The target is a glutathione S-transferase N-terminal domain-containing protein from Candidatus Paracaedibacteraceae.

Target sequence: MKKFILGAFALSMISACDARRNQPLPQDTVVNSDKKEAEVVIYTSDLCSWCTSAKDILNEQKIAYREINVRGNKKLIDEMEAKTGKRTVPQIVINGEHIGSYLSLASESMSGDLDKRLGRDKKEA

Starting nanobody, numbered sequentially along the chain: QVQLVESGGGLVQAGGSLRLSCAASGFTSSIKAMAWYRQAPGKEREWVAAIFNIGGYIKYADSVKGRFTISRDNAKNTVYLQMNSLKPEDTAVYYCYVKSRVDYWGQGTQVTVSA

Predicted starting complex, target first:
Amino acid sequence: MKKFILGAFALSMISACDARRNQPLPQDTVVNSDKKEAEVVIYTSDLCSWCTSAKDILNEQKIAYREINVRGNKKLIDEMEAKTGKRTVPQIVINGEHIGSYLSLASESMSGDLDKRLGRDKKEA
Amino acid sequence: QVQLVESGGGLVQAGGSLRLSCAASGFTSSIKAMAWYRQAPGKEREWVAAIFNIGGYIKYADSVKGRFTISRDNAKNTVYLQMNSLKPEDTAVYYCYVKSRVDYWGQGTQVTVSA
Repeated sequence: MKKFILGAFALSMISACDARRNQPLPQDTVVNSDKKEAEVVIYTSDLCSWCTSAKDILNEQKIAYREINVRGNKKLIDEMEAKTGKRTVPQIVINGEHIGSYLSLASESMSGDLDKRLGRDKKEA
Repeated sequence: QVQLVESGGGLVQAGGSLRLSCAASGFTSSIKAMAWYRQAPGKEREWVAAIFNIGGYIKYADSVKGRFTISRDNAKNTVYLQMNSLKPEDTAVYYCYVKSRVDYWGQGTQVTVSA
């Protein structure tokens, strides 16, 4: 009597698609770190022309700053809102004080108030 | 070649008015902001007023707020400073400033306010 062996066909390999998980872009960047005058934080996002303009001011004046890119990151946007009351970029925080966005930074740069925050142009008796 | 040409300075009695002009020419990049600074004898140069390209946003130093008015004629690339209710403390050389790709400064125009 012949034995019937029911061979189960091994089914095809499950092709794990090479689905690389898209890594978020770098979220935290320190610029001009060799100057240690004040803690300056700027919140930014991608494709943000006003963020670029704000960073141009900081770079032209050689101000050390930490850039926090919030693109697609709810936790970072919530952090920015907790610090600044705003969910839009750019936002600038100096020594823990929210000073505003691009226009605030630009006007304080022109008025000399930014230099006062950094301790640059103090008059001493 | 970039040029800033200031005019409108002079001698005026306290309480009087002057209007400064700064004509900007030769720019190949957009102007981001135009401003006025001043320097009194023996003092550091200080900011007076600015007008930004975006939204026409305007800012004044506290010492001139309510007395001075900055304005711009975009067709002429000219910034103005209308100075009313002038005080002896406003006596200074007034400098035009333009922010484009880099910073540009005028040669200055003297304003003298006599008591």

All structures and outcomes here are computed by a structure prediction model rather than measured, and real binding may differ.

The first trial puts serine in place of the nanobody's Ala33, leucine in place of Ala50 and threonine in place of Tyr57, and scores below the starting design. In that parent, both alanines graze the target's Met110, while Tyr57 of CDR2 rests on the target's Leu103. The variant cannot be placed with confidence, so its contacts are unknown and no single mutation can be blamed.

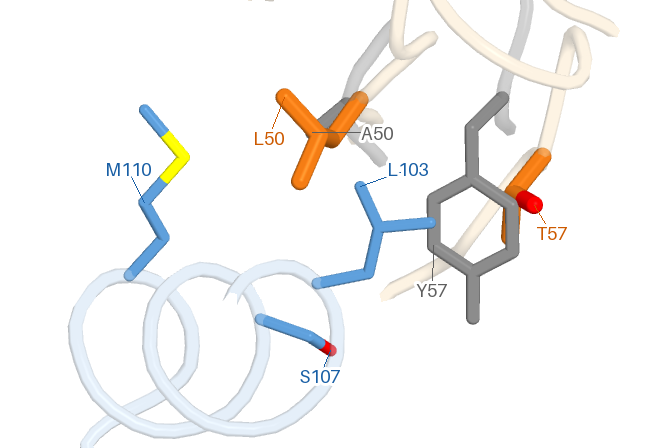
Leucine in place of Ala50 and threonine in place of Tyr57 near the target's Leu103, Ser107 and Met110, with old side chains gray, new ones orange and target residues blue. In every panel, a dashed line is a polar contact in that particular model; the text counts only contacts that most of the models share.

Asparagine in place of Phe52, with valine in place of Tyr57, is disfavored by the calculation. Phe52, in CDR2, lies across the target's Leu103, Ala106, Ser107 and Met110, a largely nonpolar helical surface. No reliable binding mode emerges, perhaps because two smaller side chains cover less of this surface than the rings do.

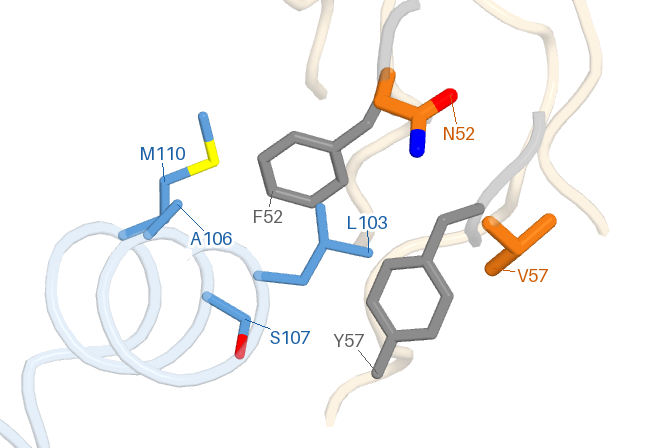
Asparagine in place of Phe52 and valine in place of Tyr57, overlaid on the parent's pose by the target's Leu103, Ala106, Ser107 and Met110.

The next trial, with proline in place of Ala50 and leucine in place of both Phe52 and Tyr57, scores below the parent. Leucine keeps the hydrophobic character of the side chains facing the target's Leu103 but lacks their flat shape, and proline may distort the strand leading into CDR2. Either could account for the uncertain pose.

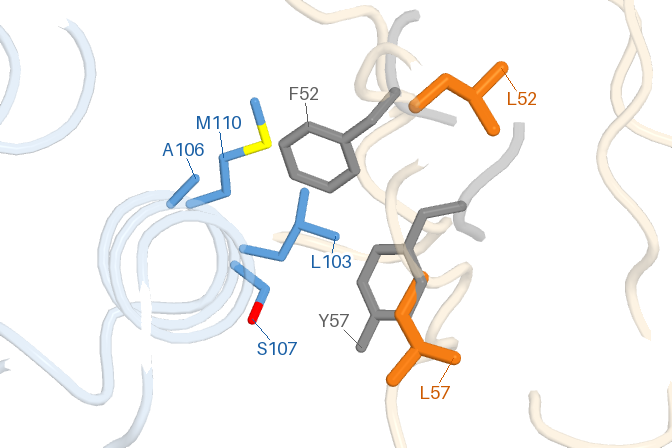
Leucines in place of Phe52 and Tyr57, overlaid on the parent's pose by the target's Leu103, Ala106, Ser107 and Met110.

Asparagine in place of Tyr57 and tyrosine in place of Lys99 are together disfavored. The parent's Lys99, in CDR3, forms a salt bridge with the target's Glu60, which a neutral tyrosine cannot reproduce. The ring on the target's Leu103 is removed at the same time, and the model settles on no convincing complex.

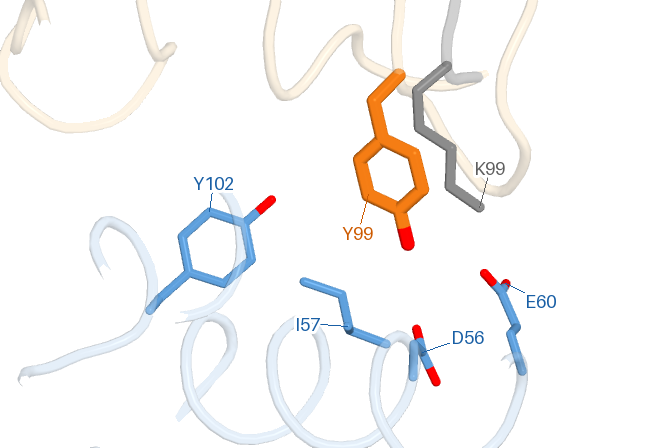
Tyrosine in place of Lys99 near the target's Asp56, Ile57, Glu60 and Tyr102.

Arginine in place of Phe52, made alone, scores below the parent. Here the loss of a dependable pose traces to one mutation. The patch between the target's Leu103 and Met110 probably suits a nonpolar ring better than a flexible side chain whose charge is costly to bury.

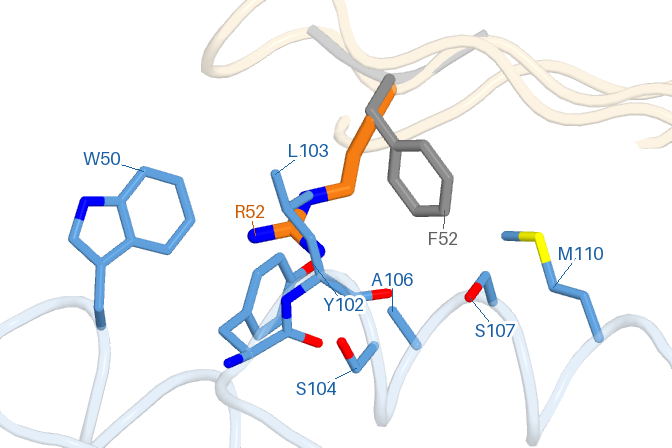
Arginine in place of Phe52, overlaid on the parent's pose among the target's Tyr102, Leu103, Ala106, Ser107 and Met110.

A trial combining glycine in place of Ala50, isoleucine in place of Phe52, asparagine in place of Lys59 and glycine in place of Lys99 is disfavored by the calculation. It removes the central ring and the salt bridge to the target's Glu60, and shortens the side chains that brush its Met110 and Ser107. The placement becomes doubtful, with several possible causes.

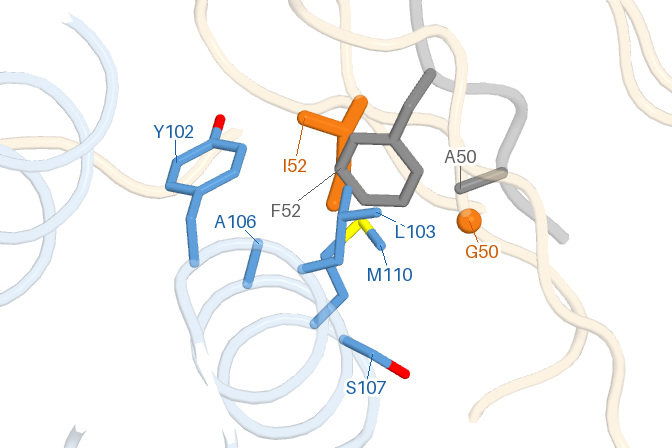
Isoleucine in place of Phe52 and glycine in place of Ala50 near the target's Leu103, Ala106, Ser107 and Met110.

With threonine in place of Ile54 as its only mutation, the nanobody scores below the parent and has no trustworthy pose. Ile54, in CDR2, leans on the target's Trp50. Threonine is similarly branched but smaller and more polar, and may offer too little surface to the indole ring.

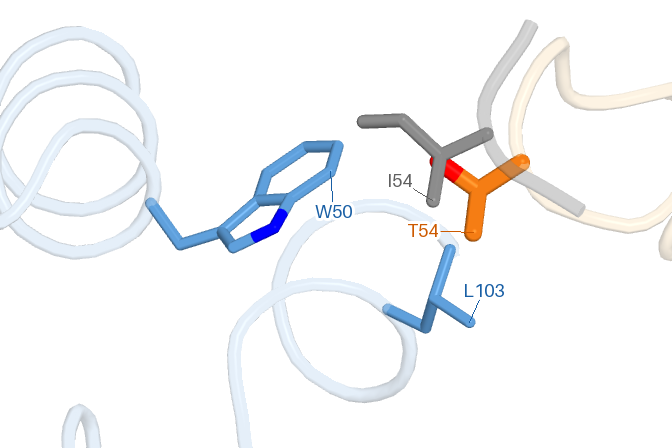
Threonine in place of Ile54 near the target's Trp50 and Leu103.

Glutamine in place of Ile54, paired with serine in place of Tyr57, is disfavored. The hydrophobic side chains that meet the target's Trp50 and Leu103 both give way to polar ones. The complex is no longer well defined, which suggests that this parent has little else to compensate with.

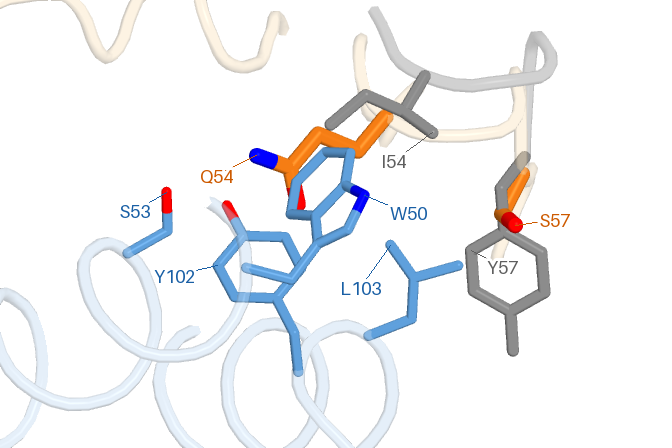
Glutamine in place of Ile54 and serine in place of Tyr57, overlaid on the parent's pose by the target's Trp50, Ser53, Tyr102 and Leu103.

Asparagine in place of Ala50, tyrosine in place of Phe52 and asparagine in place of Arg101 give a variant that scores below the parent. Arg101, in CDR3, has no lasting contact here. The other two mutations add polar groups near the target's Met110, where they may lack hydrogen-bond partners, though the pose is too uncertain to tell.

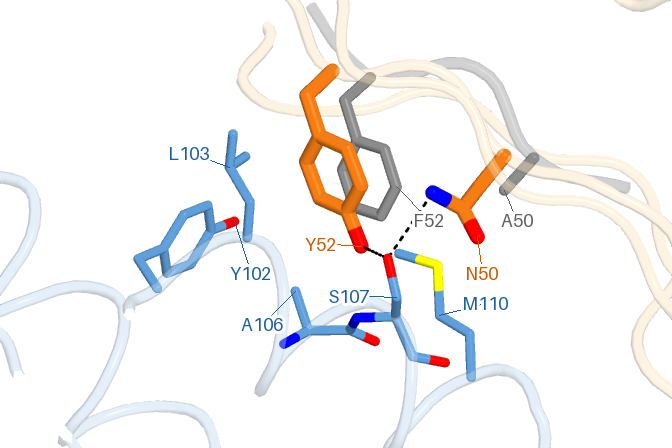
Tyrosine in place of Phe52 and asparagine in place of Ala50 near the target's Leu103, Ala106, Ser107 and Met110.

The calculation disfavors the next set: tyrosine in place of Lys32, proline in place of Ile54, and arginine in place of both Tyr57 and Lys59. Lys32, in CDR1, does not consistently reach the target. The CDR2 mutations restrict the backbone beside the target's Trp50 and bring a charge toward its Leu103, and either might explain the absence of a firm pose.

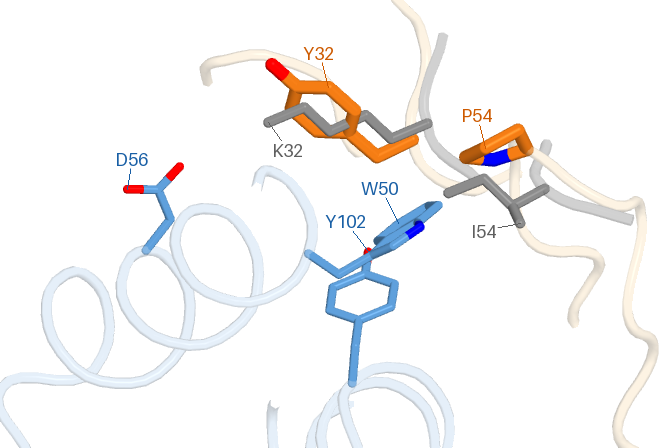
Proline in place of Ile54 and tyrosine in place of Lys32, overlaid on the parent's pose by the target's Trp50, Asp56 and Tyr102.

Tyrosine in place of Phe52, leucine in place of Ile54, phenylalanine in place of Tyr57 and leucine in place of Lys59 together score below the parent. The first three are conservative exchanges against the target's Met110, Trp50 and Leu103, while the fourth removes a charge near its Ser107. Even so, no credible placement results, and the old contacts do not reveal why.

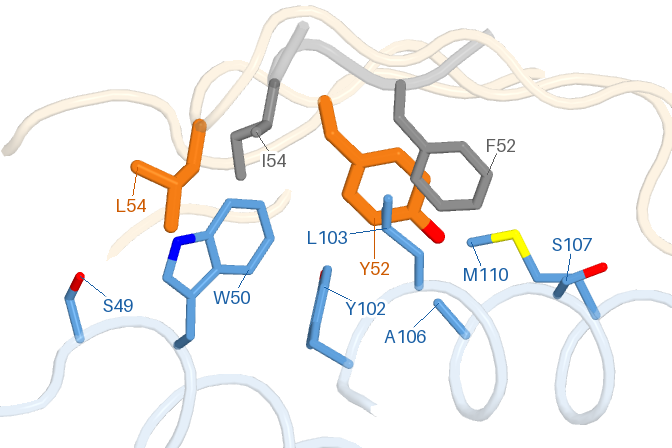
Tyrosine in place of Phe52 and leucine in place of Ile54 near the target's Trp50, Tyr102, Leu103 and Met110.

Isoleucine in place of Lys32, leucine in place of Ala50 and arginine in place of Val102 are favored by the calculation, and this variant becomes the parent. Ile32 now packs against the target's Tyr102, and Leu50 presses on the Met110 that alanine only grazed. Arg102 of CDR3, like the valine before it, makes no persistent contact. Elsewhere, the nanobody's Ala33 settles onto Met110 and its Lys59 packs against and hydrogen-bonds to the target's Ser111, while Lys99 loses its salt bridge to Glu60. Added nonpolar packing plausibly outweighs that loss, although the credit cannot be divided.

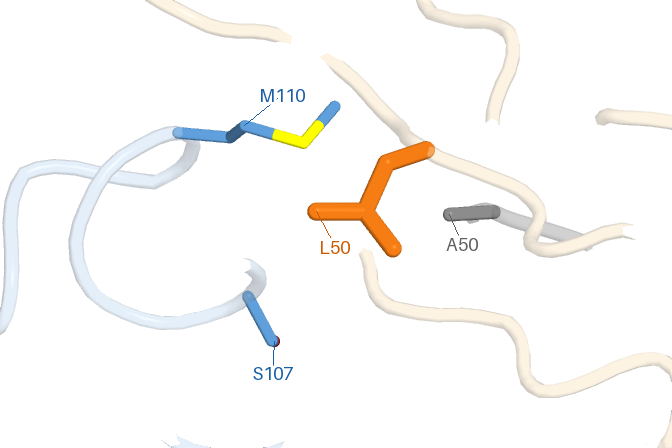
Leucine in place of Ala50 beside the target's Ser107 and Met110.

Asparagine in place of Ile32 scores below this new parent. It only skims the target's Tyr102, where isoleucine packed. The nanobody's Leu50 gains contact with the target's Ser107, but Phe52 slips off Met110 and Lys59 stops packing on Ser111. In this setting asparagine seems to give up packing without gaining a polar partner.

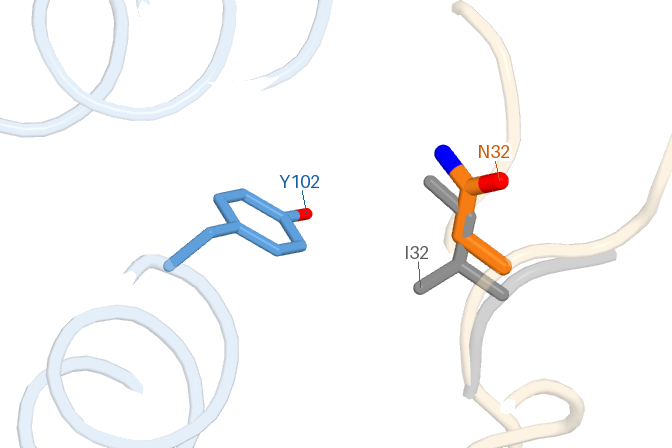
Asparagine in place of Ile32 beside the target's Tyr102.

Glutamine in place of Lys99 is strongly disfavored, and the model can no longer position the nanobody reliably. The lysine touches the target's Tyr102 and Met110 only lightly, so lost packing hardly explains the size of the effect. Its charge may matter more, because the nanobody's Asp103 lies close to the target's Glu60 and lysine could soften their repulsion.

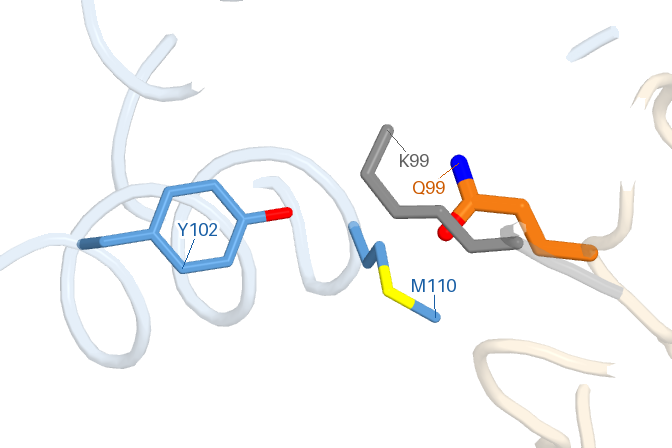
Glutamine in place of Lys99 near the target's Tyr102 and Met110.

Glutamine in place of Lys99, now with serine in place of Asp103, scores above the parent, and both mutations are carried forward. Ser103, in CDR3, makes side-chain and backbone hydrogen bonds to the target's Glu60, where aspartate set one negative charge against another. Gln99 lightly touches the target's Ile57, Glu60 and Tyr102, and Lys59 loses its hold on Ser111. Only the serine separates this variant from the preceding one, so it accounts for the recovery, probably by turning repulsion into hydrogen bonding.

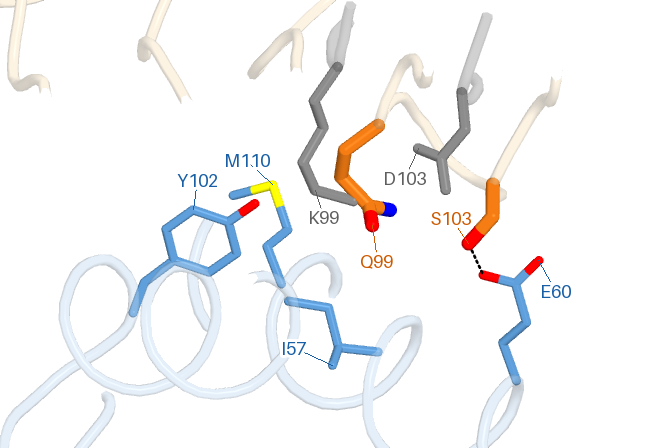
Glutamine in place of Lys99 and serine in place of Asp103 near the target's Ile57, Glu60, Tyr102 and Met110.

Phenylalanine in place of Leu50, arginine in place of Phe52, histidine in place of Tyr57 and phenylalanine in place of Tyr97 score far below the parent. Leu50, Phe52 and CDR3's Tyr97 all surround the target's Met110, and Tyr57 covers its Leu103. No secure pose survives this remodelling. Arginine is a likely contributor, having been disfavored alone, but the other mutations may share the blame.

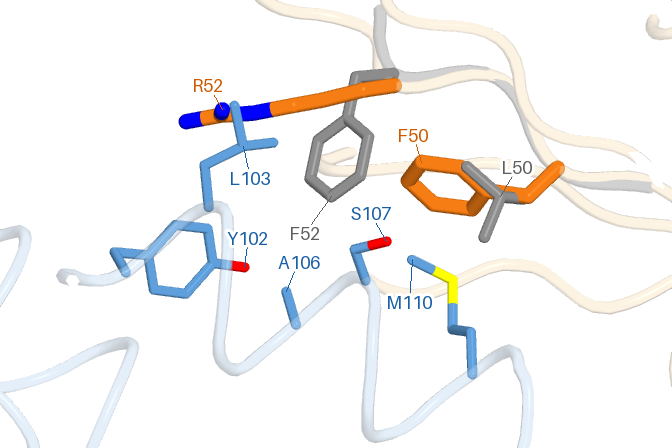
Arginine in place of Phe52 and phenylalanine in place of Leu50, overlaid on the parent's pose by the target's Leu103, Ala106, Ser107 and Met110.

Asparagine in place of Ile32, tried on the parent that carries Gln99 and Ser103, is favored and is retained. This time it packs on the target's Tyr102 and also hydrogen-bonds to the target's Ser53. The nanobody's Phe52 gains contact with Tyr102, and Arg101 comes to rest on the target's Asp56. The same mutation was disfavored before CDR3 changed, which suggests that the altered loop seats the nanobody so that the amide can reach a partner.

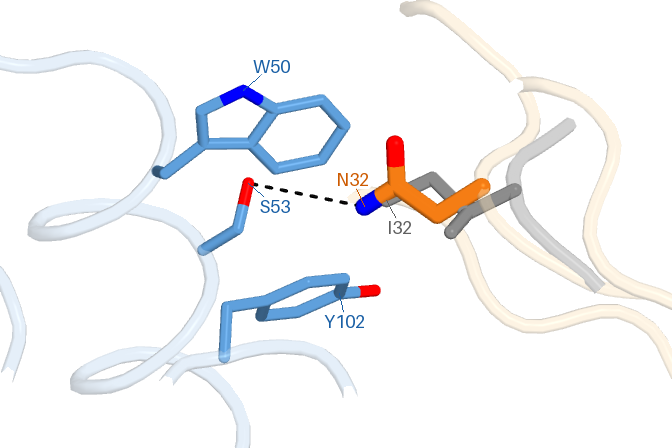
Asparagine in place of Ile32 among the target's Trp50, Ser53 and Tyr102.

Alanine in place of Leu50, threonine in place of Asn53, glutamine in place of Ile54 and serine in place of Tyr57 score above the parent and are all kept. Ala50, Gln54 and Ser57 maintain the packing on the target's Met110, Trp50 and Leu103, respectively. Thr53 brushes Trp50, whereas Asn53 had no steady contact. The nanobody's Asn32 shifts from the target's Tyr102 to Trp50, Ala33 leaves Met110, and the framework's Tyr37 loses a hydrogen bond to the Met110 backbone. These contacts do not clearly explain the gain. Gln54 and Ser57 were disfavored as a pair in the starting design, so they appear to depend on the mutations around them.

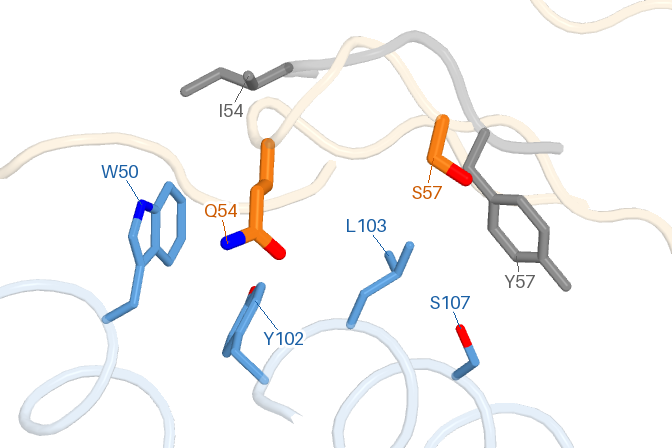
Glutamine in place of Ile54 and serine in place of Tyr57 near the target's Trp50, Tyr102, Leu103 and Ser107.

Lysine in place of Asn32 and tyrosine in place of Ser57, both returns to the starting residues, are disfavored by the calculation. Lys32 keeps the contact with the target's Trp50 and the hydrogen bond to its Ser53, and adds packing on Ser53 and a hydrogen bond to Ser49. Tyr57 sits on the target's Leu103 as serine did. The contacts do not account for the decline, and the parent stands.

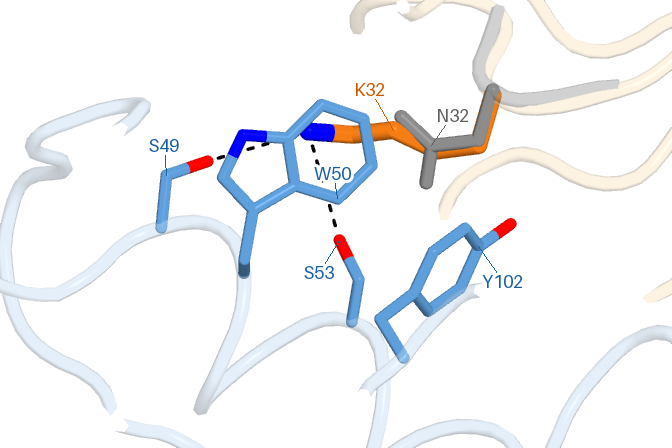
Lysine in place of Asn32 near the target's Ser49, Trp50, Ser53 and Tyr102, with the parent overlaid on the new pose.

The best design is therefore that parent, which scores far above the start and has a confidently predicted interface. It differs from the starting nanobody by Asn32, Thr53, Gln54, Ser57, Gln99, Arg102 and Ser103.

Its sequence is: QVQLVESGGGLVQAGGSLRLSCAASGFTSSINAMAWYRQAPGKEREWVAAIFTQGGSIKYADSVKGRFTISRDNAKNTVYLQMNSLKPEDTAVYYCYVQSRRSYWGQGTQVTVSA

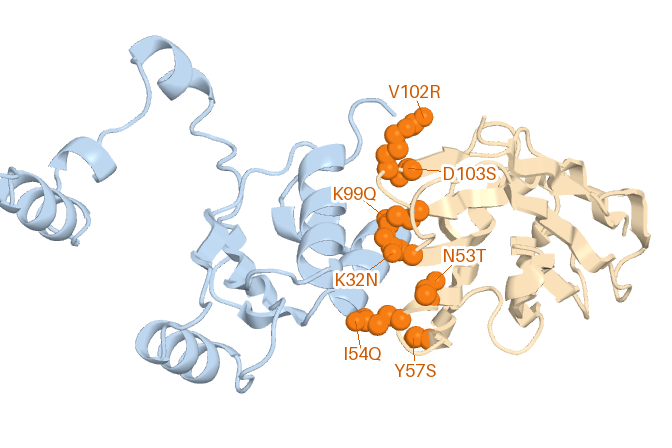
The whole final complex, with the target pale blue, the nanobody pale orange and side chains that differ from the start as orange spheres.

The predictions favor a binder that encloses the target's Met110 in nonpolar and aromatic side chains, supplied here by Ala35, Tyr37, Trp47, Ala50, Phe52 and Tyr97. Phenylalanine is the preferred residue at binder position 52, where it also spans the target's Leu103, Ala106 and Ser107. Every variant that replaces it is disfavored, although only arginine is tested alone. Large hydrophobes are not needed throughout CDR2: with the other mutations present, Gln54 serves against the target's Trp50 and Ser57 against its Leu103.

Beyond that core, the predictions favor well-placed polar groups. The binder's Asn32 packs on the target's Trp50 and hydrogen-bonds to its Ser53, Gln99 packs on Ile57 and hydrogen-bonds to Tyr102, Arg101 forms a salt bridge with Asp56, and Ser103 hydrogen-bonds to Glu60. The calculation argues against arginine at binder position 52 and against an acid at position 103 facing the target's Glu60, especially once Lys99 is gone. It also cautions against introducing polar residues at binder positions 32, 54 and 57 before CDR3 is matched to the target's acidic helix.